The target is an OsmC family protein.

Target sequence: MVKVSIDYEGELHCSVAHGPSSAVVHTDAPVDNNGKGESFSPTDLCASALGSCIATIVGMRLQAVGVEMAGMRLEVSKEMSADLPRRIVKLSTEVWIPCALSDEQKAMVENAAATCPVHYSLNPEIDKPIIFHWA

Starting binder sequence: GRYRRYDFEGMTMIEFLMVFDNALGNDYGQALFMYYQLRLEKERTDSEIVRRAYEATDQYFRVFDDDFEENFREFERRLQ

None of these binders has been made or assayed; all structures and binding effects are predictions.

The first design applies L17Q+D21N to the starting binder, where L17 rests against target R61, A64 and M108, and D21 touches target A112 and forms a salt bridge with R61. Predicted affinity is lower, so the starting binder remains the current lead. Q17 loses A64, while N21 hydrogen-bonds to target R61 and N111 and touches T115. Neutral amides may be poor substitutes for a hydrophobic contact and a charge pair.

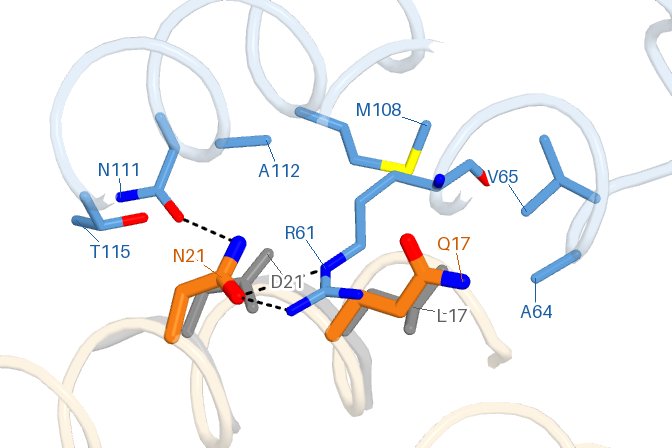
L17Q+D21N near target R61, M108 and N111, with old side chains gray, new ones orange and target residues blue. In every panel, a dashed line is a polar contact in that particular model; the text follows the consensus of the predictions, so the two can differ.

L24M+R52K changes two binder residues that only graze target R61 and A64, respectively. The pair is expected to hurt. Neither replacement holds a steady contact, and binder D21 loses target A112, changes too modest to explain the result clearly.

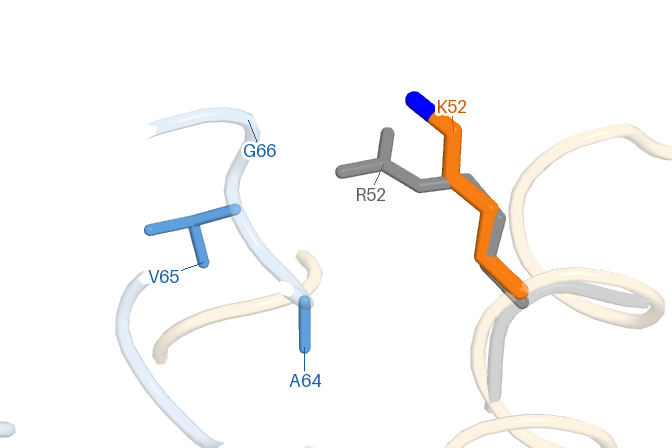
R52K beside target A64, V65 and G66.

In I14F+G25R, the original isoleucine lies against target E104, Q105 and M108, and the glycine brushes target Y120. Predicted affinity is much lower. F14 adds target V65, while R25 hydrogen-bonds to target N111 and reaches A114, T115 and Y120. However, binder N22 loses its hydrogen bond to N111, and binder Y60 leaves target M60. The added bulk on helix 1 may buy local contacts at the expense of the overall fit.

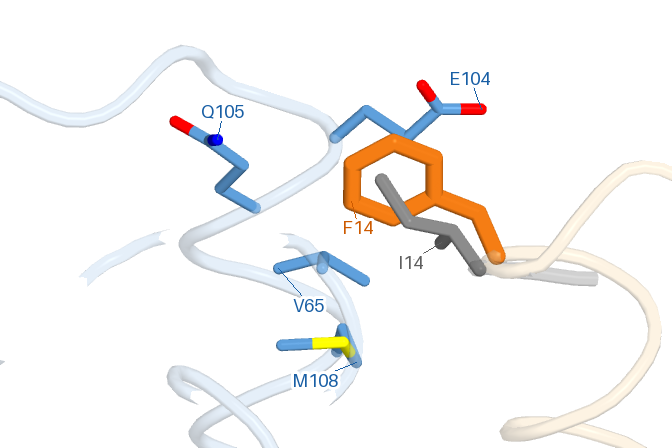
I14F among target V65, E104, Q105 and M108.

I14V+A56G trims the same isoleucine and a helix 3 alanine that skims target R61 and A64. This is expected to hurt binding. V14 no longer reaches target Q105, and G56 only grazes R61. Less buried surface could be responsible, as could glycine's tendency to loosen a helix.

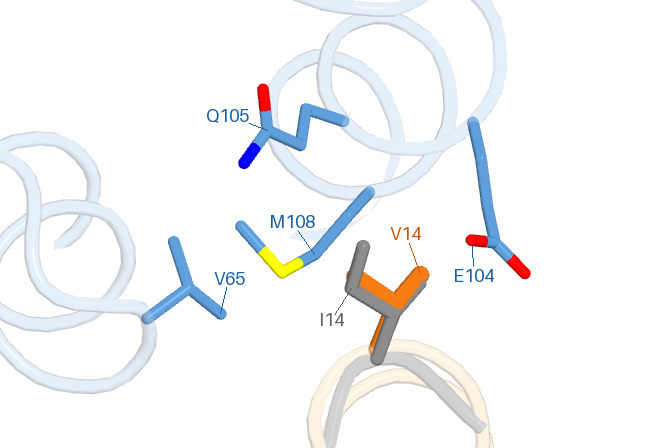
I14V with target V65, E104, Q105 and M108.

L17M+A56E alters two binder residues facing target R61 and A64, with the leucine also touching M108. The design has lower predicted affinity than the current lead. E56 now meets A64, but M17 gives that contact up. Flexible methionine may fit less snugly, or glutamate may gain little against a nonpolar neighbor.

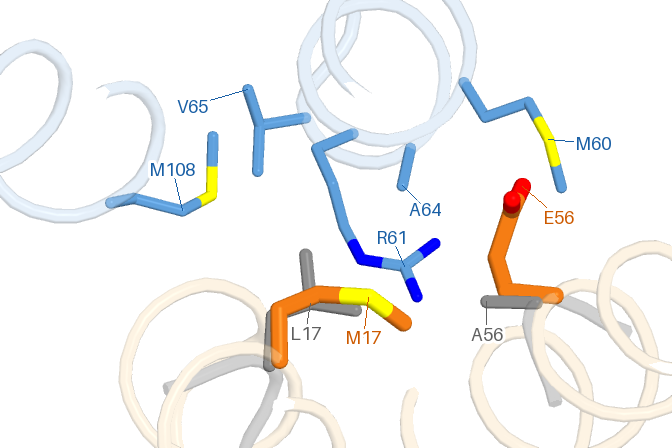
L17M+A56E near target R61, A64 and M108.

N22K+D67E replaces two hydrogen-bonding residues of the binder: N22 pairs with target N111, and the loop residue D67 with the backbone of target M1. Predicted affinity comes out lower. E67 preserves the backbone bond, whereas K22 scarcely reaches N111, so that lost bond is one plausible cost.

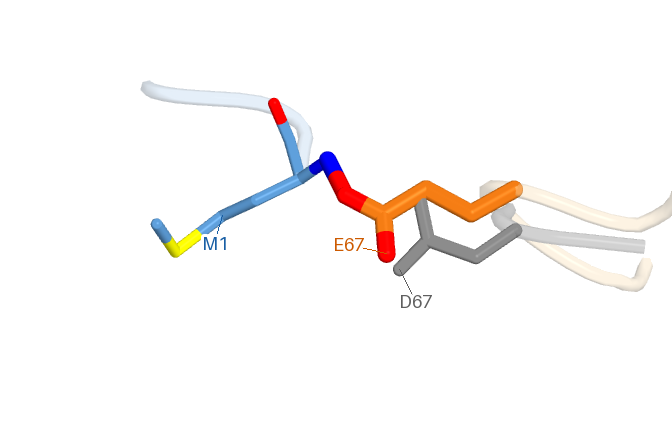
D67E beside target M1.

G25S+Y60I changes the glycine near target Y120 and a helix 3 tyrosine lying on target I57 and M60. Predicted affinity is higher, and this design becomes the current lead. S25 hydrogen-bonds to the backbone of target A114, and I60 sits against target M60 and R61. Contacts shift along helix 1 too: binder I14 trades target Q105 for V65, binder L17 leaves R61, and binder M18 and D21 gain a backbone hydrogen bond to target N111 and contact with T115, respectively. The helices may seat better, though neither mutation can be credited alone.

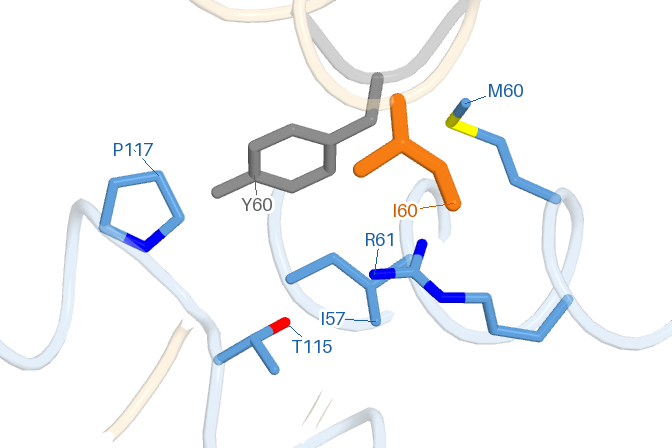
Y60I among target I57, M60 and R61.

I14E+M18R puts charges where binder I14 touches target V65, E104 and M108, and binder M18 touches target A107, M108 and N111. The mutations are expected to hurt greatly. Most contacts survive, and E14 even hydrogen-bonds to target Q105, but it sits near the negative E104. Repulsion and the cost of stripping water from charges beside M108 probably outweigh the new bond.

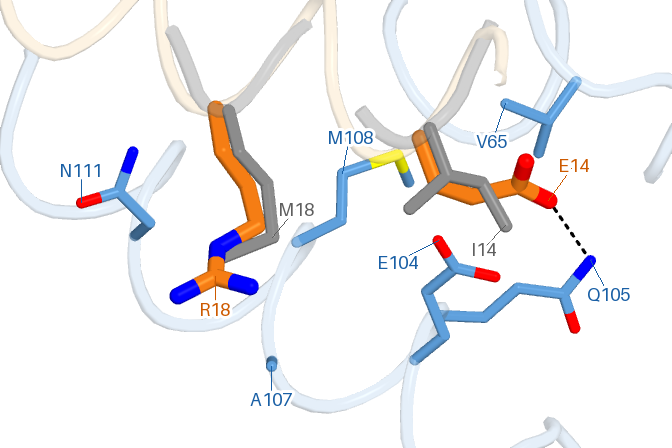
I14E+M18R facing target E104, Q105, M108 and N111.

V63F+D67H replaces a helix 3 valine resting on target M60 and the aspartate bonded to target M1. Here predicted affinity is far lower. H67 keeps the backbone bond, and F63 touches both M60 and target T56, while binder F64 loses T56. The new ring may crowd its neighbor, although the loss of negative charge could also matter.

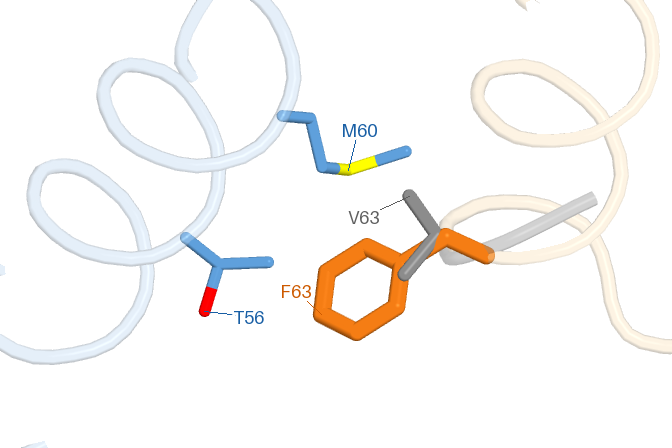
V63F beside target T56 and M60.

G10R+I60F alters a loop glycine with no lasting target contact and the isoleucine against target M60 and R61. This combination is expected to hurt. R10 finds no partner, F60 switches to target I57, and binder V63 loses M60. Despite contacts regained by binder L17, an aromatic ring may suit binder position 60 less well, consistent with the earlier replacement of tyrosine.

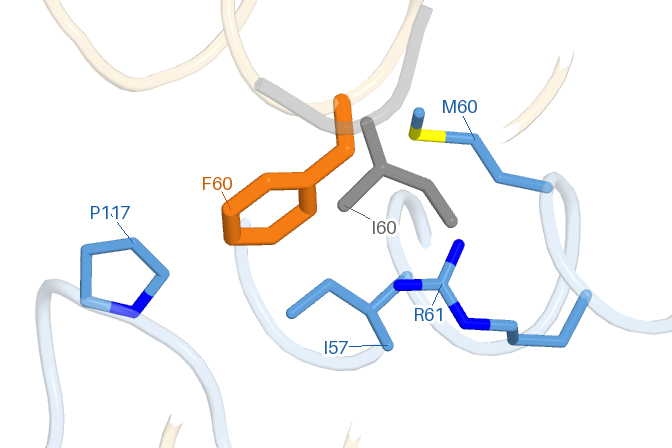
I60F with target I57, M60, R61 and P117.

In L17A+D21K, the leucine being replaced touches target M108, and the aspartate pairs with target R61 while contacting A112 and T115. Predicted affinity is much lower. The binder can no longer be placed reliably, so its contacts are unknown. Shrinking a hydrophobic side chain while bringing a positive charge toward R61 plausibly undermines helix 1's hold.

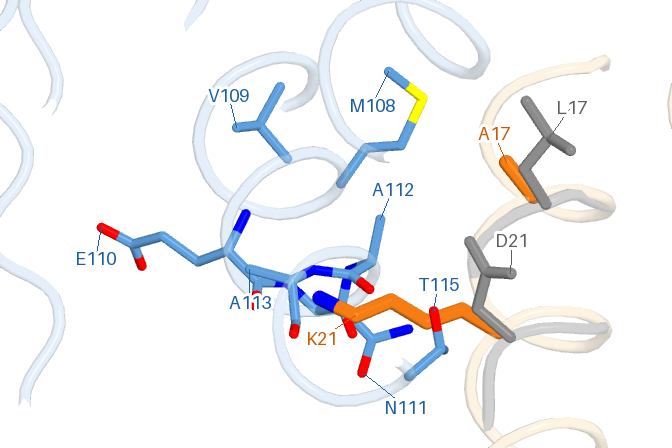
L17A+D21K laid onto the earlier design's pose, near target M108, A112 and T115.

R52A+Q59R changes helix 3, where R52 now hydrogen-bonds to the backbone of target A64 and Q59 leans on target M60. The pair is expected to help, and both mutations join the current lead. A52 has no stable contact, R59 only brushes target M60 and Q63, and binder I60 loses M60. These contacts do not explain the gain.

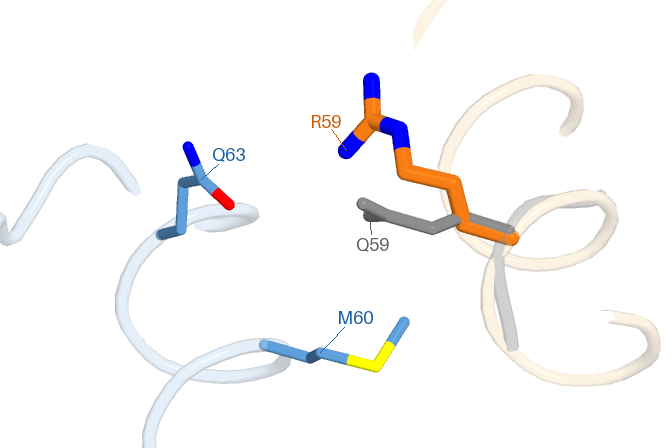
Q59R near target M60 and Q63.

N22F+D67A replaces an asparagine that now only grazes target N111 and the aspartate bonded to target M1. The result is lower predicted affinity. F22 makes little contact, and A67 loses the backbone bond. That loss, or an exposed hydrophobic ring, may be the cause.

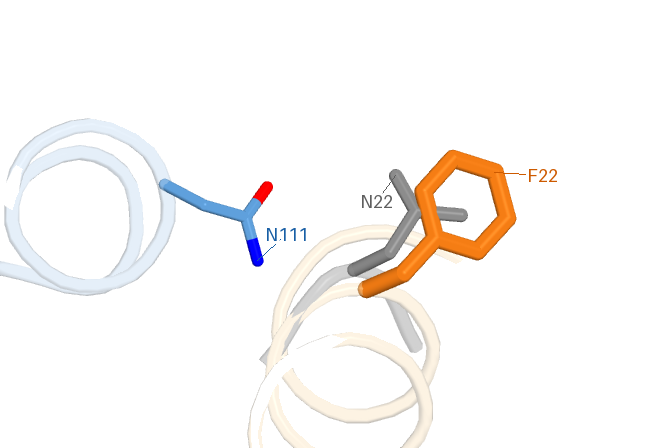
N22F beside target N111.

E15A+D21S removes two binder carboxylates, one near target E104 and the other paired with target R61. It is expected to hurt substantially. A15 makes no steady contact, and S21 hydrogen-bonds to R61 but lacks the salt bridge and the contacts with target A112 and T115. Binder M18, L24 and F64 also lose interactions. Any relief of repulsion seems small beside the loss of D21.

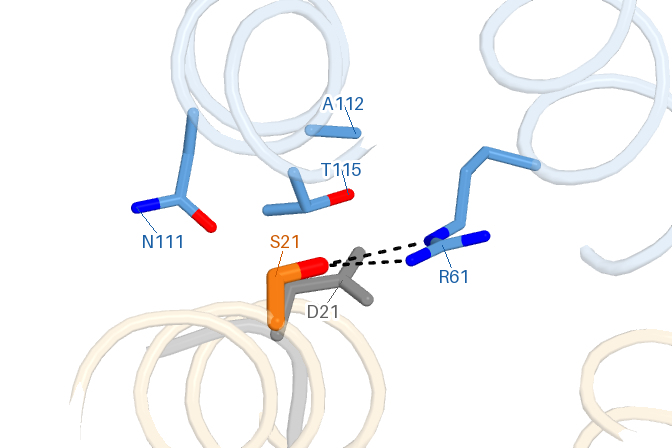
D21S among target R61, N111, A112 and T115.

L17F+S25A changes the leucine on target M108 and the serine, now only lightly touching target A114, T115 and Y120. Predicted affinity is lower than for the current lead. F17 spreads across target R61, A64, V65 and M108, and A25 meets T115. The ring may fit awkwardly despite its reach, or the serine hydroxyl may be missed.

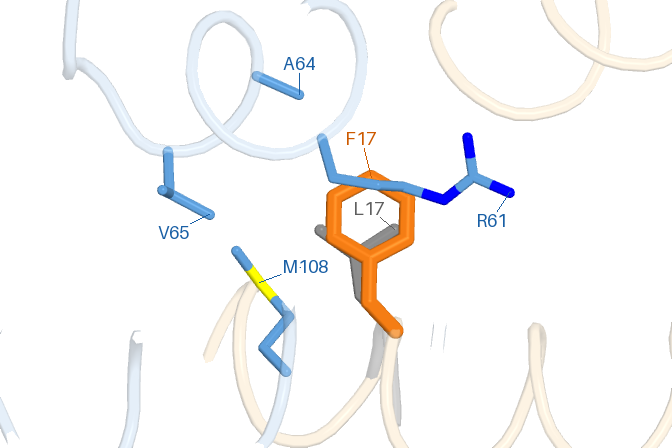
L17F with target R61, A64, V65 and M108.

L17F+S25G starts from the same two residues and contacts. This time predicted affinity is far lower. F17 touches the same partners as in the preceding design, G25 makes a backbone hydrogen bond to target Y120, and binder M18 loses target A107. Since the two designs differ only at position 25, glycine appears less suitable than alanine here, perhaps because it destabilizes the helix.

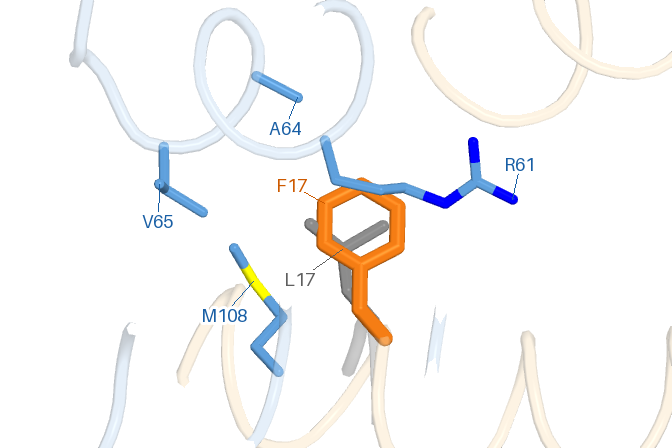
L17F facing target R61, A64, V65 and M108.

L17K+R59H replaces the leucine on target M108 and the arginine skimming target M60 and Q63. The mutations are expected to hurt severely. No reliable bound arrangement emerges, leaving no contacts to interpret. A charge at the leucine's hydrophobic contact is a likely cause, though H59 may contribute.

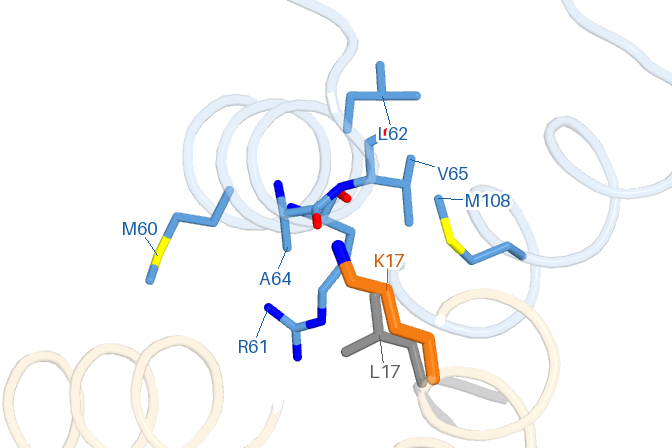
L17K laid onto the earlier design's pose, near target R61, A64 and M108.

The best design overall carries G25S+R52A+Q59R+Y60I, with higher predicted affinity than the starting binder and a confidently modelled interface.

Final binder sequence: GRYRRYDFEGMTMIEFLMVFDNALSNDYGQALFMYYQLRLEKERTDSEIVRAAYEATDRIFRVFDDDFEENFREFERRLQ

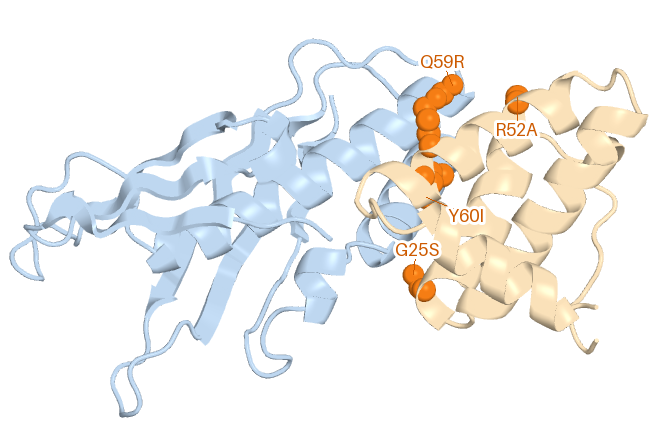
The final complex, with the target pale blue, the binder pale orange and side chains that differ from the start as orange spheres.

The predictions favor a binder whose helix 1 lays medium-sized hydrophobic side chains, I14, L17 and M18, around target M108 and offers D21 for a salt bridge with target R61. Farther along, binder L24 rests on target T115, and the favored designs have a small serine at position 25. A second patch sets binder I60 against target R61, binder V63 against target M60, and the ring of binder F64 across target C53, T56, I57 and P117. In the adjoining loop, D66 touches target V2 and D67 hydrogen-bonds to the backbone of target M1. Binder A52 and R59 are favored together, for no evident structural reason.

Because the mutations come in pairs, most single-position preferences remain inferences. Within that limit, the predictions argue against neutralizing or reversing the charge of binder D21, placing charges at binder positions 14, 17 or 18, introducing aromatic rings at 14, 17, 60 or 63, and putting glycine in the contacting helices. They favor side chains matched to this surface in size and charge over those that simply touch more of it.